Biochemist: The target is a gamma carbonic anhydrase family protein, with this sequence: MAIYQYDNLAPNLHPETFIAEDASVIGDVTLEQGVSVWPQAVLRGDNEAIRIGQHSNVQEGAVLHADPGFALTVGQGVTIGHQAMLHGCTIGDGALIGIQAVVLNGAVIGNNCLVGAGAIVTEGKVFPDNSLILGAPAKVVRELTAEAIAGMQRNATEYVAKGQSFKEKLIRIR

The starting minibinder is: SNFAERLFSAQEAREIVQGMEEIVEEYEDNPEDMDEDDEAVVRQFQATIDEFNAVDEPNYAALYHLFQV

Structural biologist: All the structures and binding effects we discuss are computed, not measured.

Biochemist: What happens to the binder with glycine in place of Arg6, valine in place of Glu12 and glutamate in place of Ile16?

Structural biologist: The calculation strongly disfavors this design and finds no reliable pose. In the starting baseline, Arg6 has no steady contact, Glu12 hydrogen-bonds to target Thr145, and Ile16 rests against target Leu132. A charge beside that leucine may be costly, though the effects can't be separated.

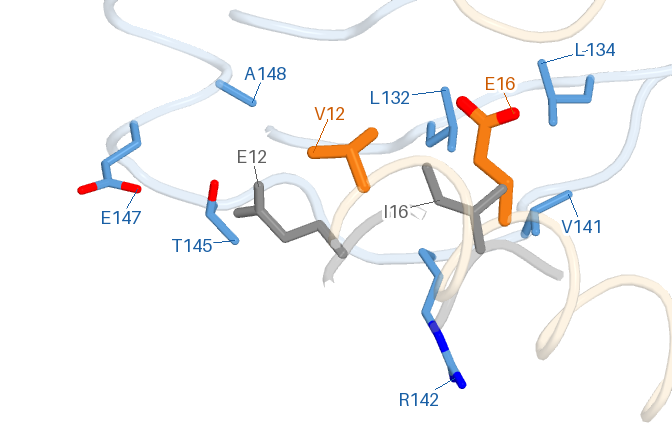
Glu16 and Val12, overlaid on the baseline pose near target Leu132 and Thr145, with old side chains gray, new ones orange and target residues blue. Only one of the repeated predictions is pictured each time, with dashes for its possible hydrogen bonds; the text follows the consensus of the predictions, so the two can differ.

Biochemist: And histidine in place of Gln44, with isoleucine in place of Leu66?

Structural biologist: That is expected to be a weaker binder. Ile66 preserves the backbone hydrogen bond to target Ala117 and the packing against target Leu134. His44 loses glutamine's hydrogen bond to the target's Ala136 backbone, making it the likelier cause.

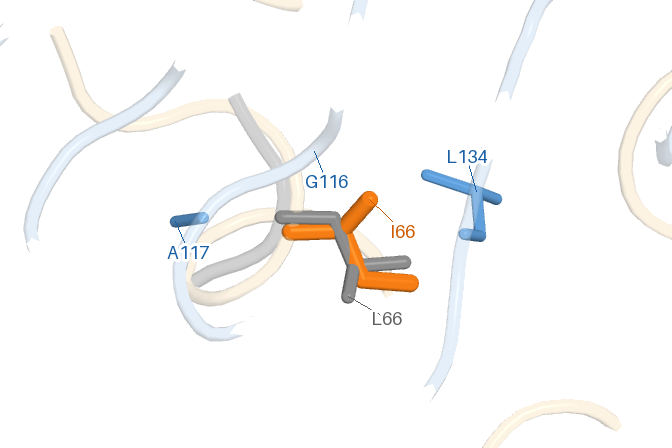
Isoleucine in place of Leu66, near target Ala117 and Leu134.

Biochemist: What about phenylalanine in place of Leu7 and isoleucine in place of Phe45?

Structural biologist: The pair is predicted to be highly deleterious, with no dependable pose. Leu7 ordinarily touches the target helix at Ala148, Gly151 and Met152, while Phe45 covers target Leu134, Gly135 and Val141. Isoleucine may be unable to replace that broad ring.

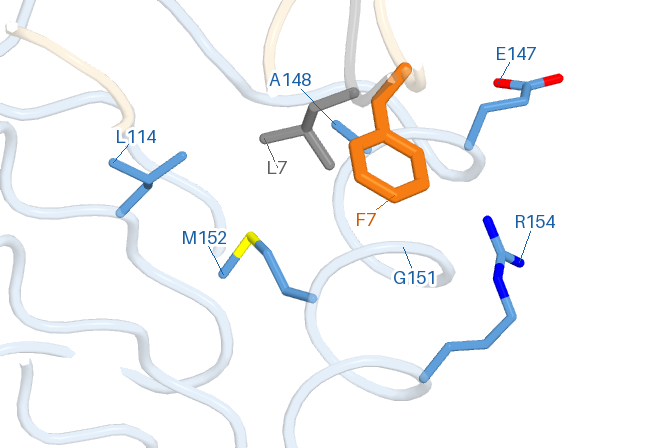
Phenylalanine in place of Leu7, near target Ala148, Gly151 and Met152.

Biochemist: Lysine in place of Phe3, methionine in place of Ile16 and valine in place of Asp37?

Structural biologist: A much weaker binder is expected, and its placement is uncertain. Three packing sites change together: Phe3 against target Leu96 and Asn155, Ile16 against target Leu132, and Asp37 against target Pro137. I can't single one out.

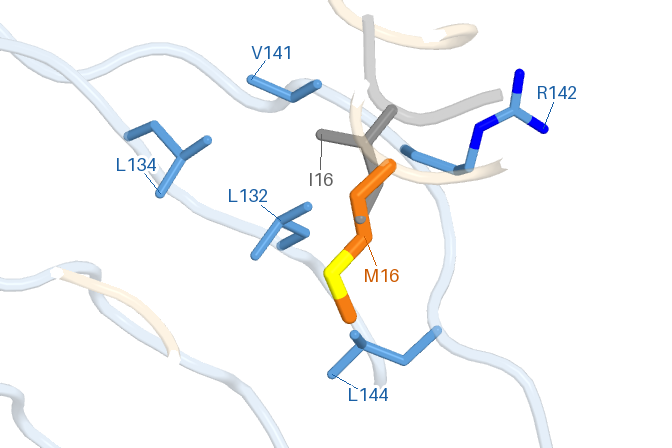
Methionine in place of Ile16, near target Leu132 and Leu134.

Biochemist: How about valine in place of Leu7 and isoleucine in place of Val69?

Structural biologist: These are predicted to be neutral, so the baseline stays. The shorter Val7 loses target Met152 but retains Ala148 and Gly151. Ile69 meets target Leu96 just as valine does.

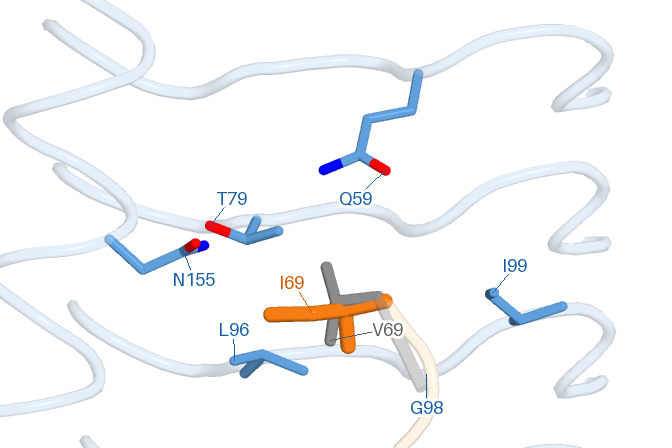
Isoleucine in place of Val69, near target Leu96.

Biochemist: Valine in place of Ile16, together with isoleucine in place of Phe45?

Structural biologist: The calculation heavily disfavors them, yielding no trustworthy pose. Both shrink hydrophobic side chains that lie on the target's strands, at Leu132 and around Leu134, which plausibly leaves that surface poorly covered.

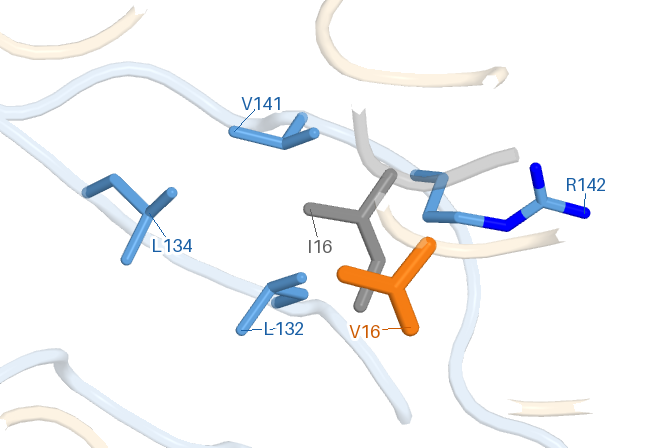
Valine in place of Ile16, near target Leu132 and Val141.

Biochemist: Asparagine in place of Phe3 and glycine in place of Leu7?

Structural biologist: This is predicted to be deleterious. Neither new residue holds a steady contact, and binder Phe8 also loses target Leu144 and Ala148. Removing two hydrophobic side chains seems to loosen the whole loop.

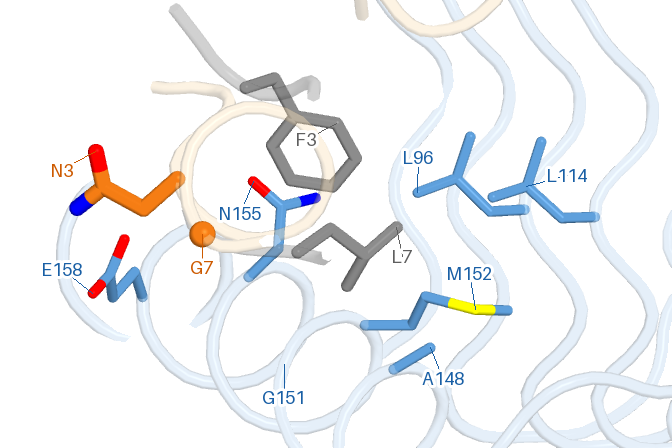
Asn3 and Gly7, near target Leu96, Ala148 and Met152.

Biochemist: Aspartate in place of Glu12 and glutamate in place of Tyr60?

Structural biologist: The calculation favors this design, which becomes the baseline. Asp12 gives up the hydrogen bond to target Thr145 but no longer sits close to the like charge of target Glu147. Position 60 has no steady contact either way. Elsewhere, binder Arg6 gains a salt bridge to target Glu158, Phe8 reaches target Leu114, and Phe45 reaches target Lys139. Either mutation could be responsible.

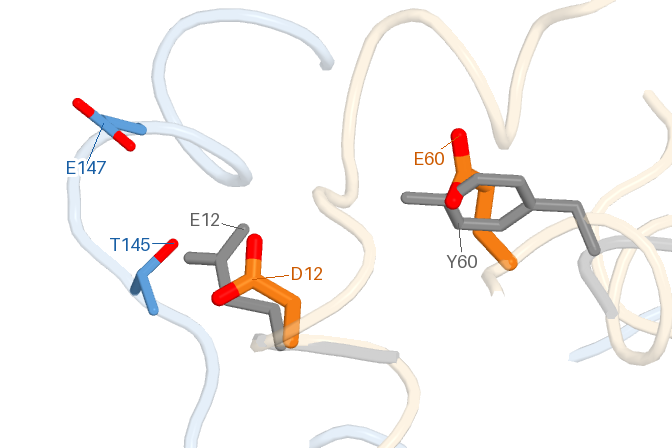
Asp12 and Glu60, with target Thr145 and Glu147.

Biochemist: Threonine in place of Gly19, phenylalanine in place of Gln44 and isoleucine in place of Val69?

Structural biologist: They are predicted to be very deleterious, with no credible pose. Ile69 is tolerated in an earlier design, so I suspect the others. Gly19 grazes target Val141 and Arg142, perhaps leaving little room for threonine, and phenylalanine cannot supply Gln44's hydrogen bond to target Ala136.

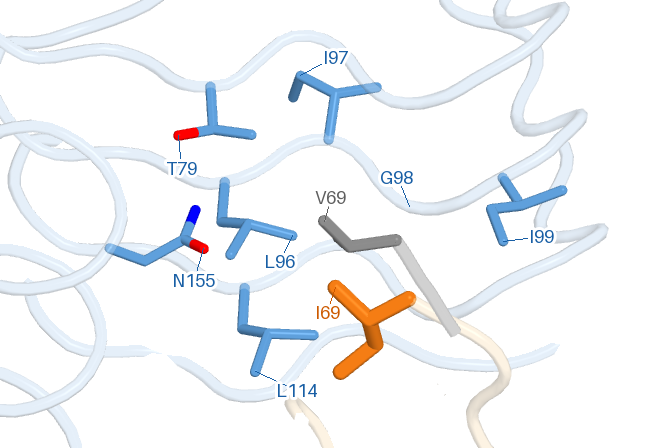
Isoleucine in place of Val69, near target Leu96 and Ile99.

Biochemist: Valine in place of Leu7, now with methionine in place of Phe45?

Structural biologist: This is expected to be a far weaker binder. Val7 still touches target Ala148 and Gly151, but Met45 keeps only target Lys139, losing Leu134, Gly135 and Val141. Since Val7 also appears in a neutral design, losing the flat ring is the probable cause.

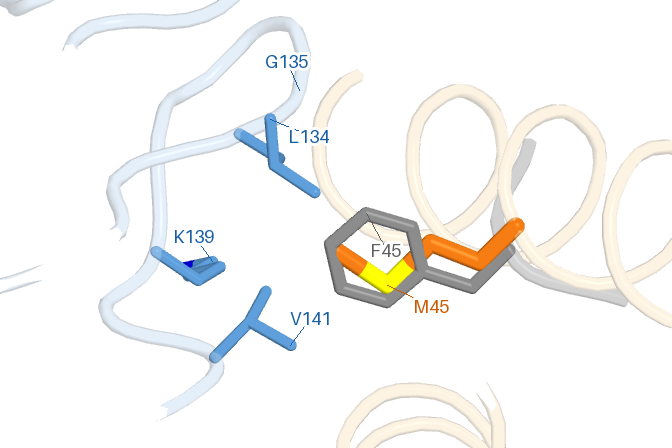
Methionine in place of Phe45, near target Leu134, Gly135, Lys139 and Val141.

Biochemist: Methionine in place of Phe3, proline in place of Leu7 and arginine in place of Glu22?

Structural biologist: The combination is disfavored by the calculation. Met3 trades target Leu96 and Asn155 for Met152, and Pro7 only brushes target Ala148. Reversing the charge at 22 removes a salt bridge to target Arg142. Binder Glu15 picks up that partner, apparently without making up for the losses.

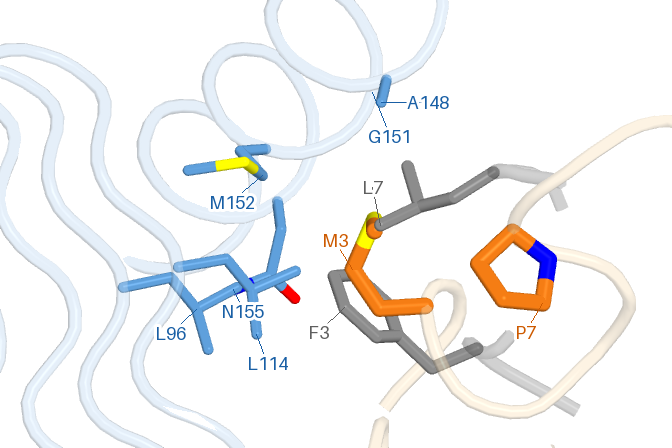
Met3 and Pro7, near target Leu96, Ala148 and Met152.

Biochemist: Tryptophan in place of Glu22 and tyrosine in place of Phe45?

Structural biologist: A much weaker binder is expected, with no convincing pose. Tryptophan cannot form the salt bridge to target Arg142, and tyrosine's hydroxyl may fit poorly among target Leu134, Gly135 and Val141.

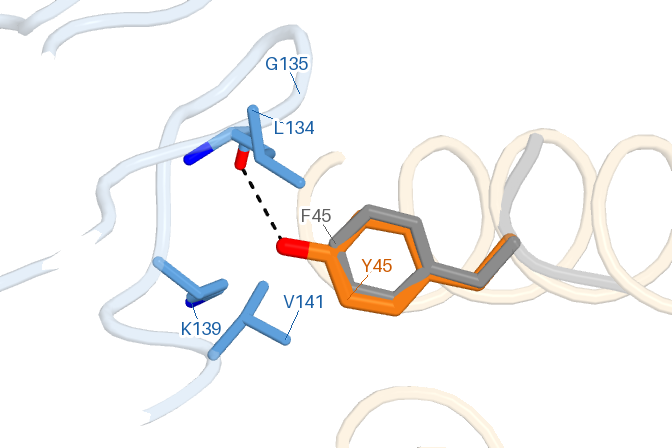
Tyrosine in place of Phe45, near target Leu134, Gly135 and Val141.

Biochemist: Asparagine in place of Leu7, tyrosine in place of Glu22 and leucine in place of Phe45?

Structural biologist: These are predicted to be severely deleterious, and no reliable pose emerges. The design puts a polar group at a hydrophobic contact, removes the acid facing target Arg142 and drops the ring over target Leu134. Any of these could matter.

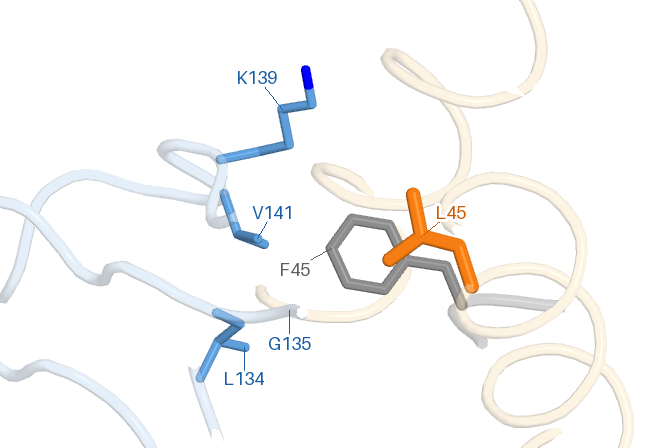
Leucine in place of Phe45, overlaid on the baseline pose near target Leu134 and Val141.

Biochemist: Isoleucine in place of Phe3, glutamate in place of Asp12 and leucine in place of Tyr27?

Structural biologist: The set is predicted to be neutral, leaving the baseline unchanged. Ile3 keeps target Asn155 but loses Leu96, Leu27 loses the hydrogen bond to target Lys139, and Glu12 just skims target Thr145. Those lost contacts look dispensable, and aspartate at 12 seems inessential.

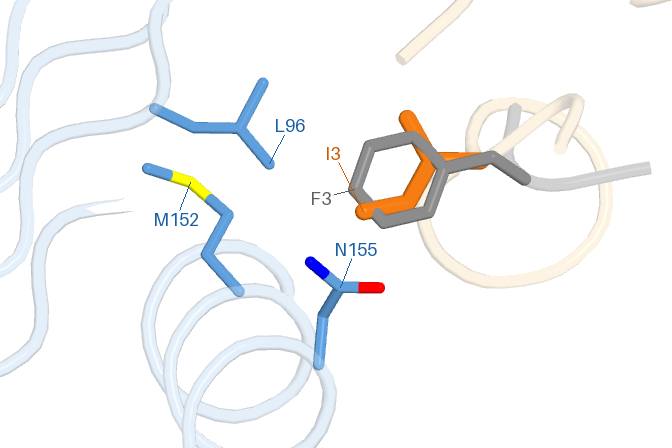
Isoleucine in place of Phe3, near target Leu96 and Asn155.

Biochemist: Serine in place of Glu5 and glutamate in place of Tyr64?

Structural biologist: The pair is predicted to be beneficial and joins the baseline. Neither position touches the target steadily, before or after, so the contacts don't explain the gain.

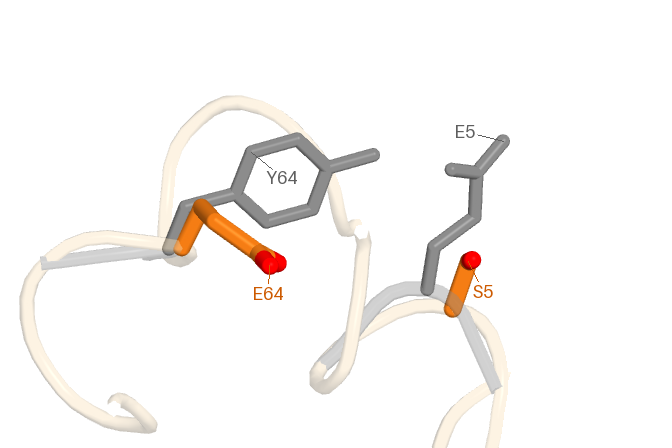
Ser5 and Glu64, with no target residue close enough to draw.

Biochemist: Tyrosine in place of Phe3, tryptophan in place of Leu7 and tyrosine in place of Val69?

Structural biologist: This is expected to be a stronger binder, and all three carry forward. Tyr3 lets go of target Leu96 and Asn155, while the larger Trp7 reaches both and retains target Ala148, Gly151 and Met152. Tyr69 extends beyond Leu96 to target Thr79, Gly98 and Asn155, hydrogen-bonding to Asn155 and, through its backbone, to target His82. Binder Asn2 and Arg6 gain hydrogen bonds to target Tyr159 and Asn155, respectively, though Arg6 loses its salt bridge and Leu66 leaves target Leu134. The rings at 7 and 69 probably fill this site better, but neither is tested alone.

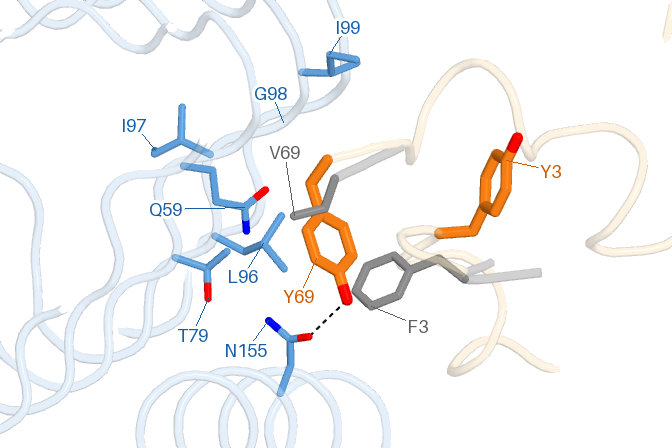
Tyr69 and Tyr3, near target Thr79, Leu96, Gly98 and Asn155.

Biochemist: Which design is best overall?

Structural biologist: That one, which is predicted to bind far better than the start, in a confidently modelled pose. It carries Tyr3, Ser5, Trp7, Asp12, Glu60, Glu64 and Tyr69: SNYASRWFSAQDAREIVQGMEEIVEEYEDNPEDMDEDDEAVVRQFQATIDEFNAVDEPNEAALEHLFQY

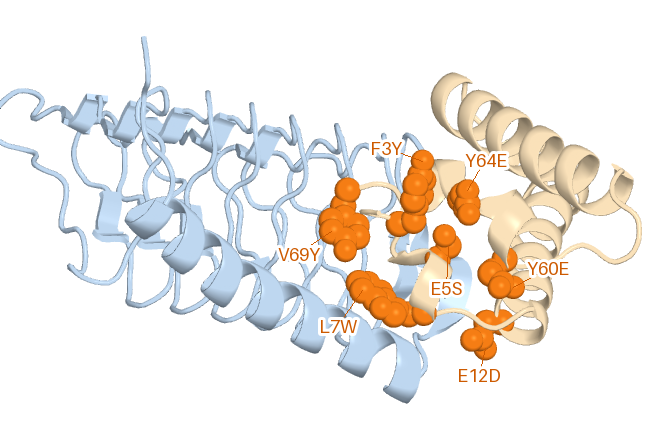
The whole final complex, with the target pale blue, the binder pale orange and side chains that differ from the start as orange spheres.

Biochemist: So what does this target want from a binder?

Structural biologist: The predictions favor hydrophobic coverage of the target's strands around Leu132, Leu134 and Val141, supplied by binder Ile16, Ile23, Phe45 and Phe67. They also favor large aromatics at binder positions 7 and 69, around target Leu96 and Asn155. Among polar contacts, the favored designs keep binder Glu22 and Asp38 paired with target Arg142 and Lys139, respectively, Gln44 bonded to target Ala136, and backbone hydrogen bonds from binder positions 66, 68 and 69.

They argue against stripping hydrophobic bulk from position 7 or replacing Phe45, Ile16, Glu22 or Gln44, although those mutations always come with others. Binder positions 3, 12 and 27 appear more forgiving.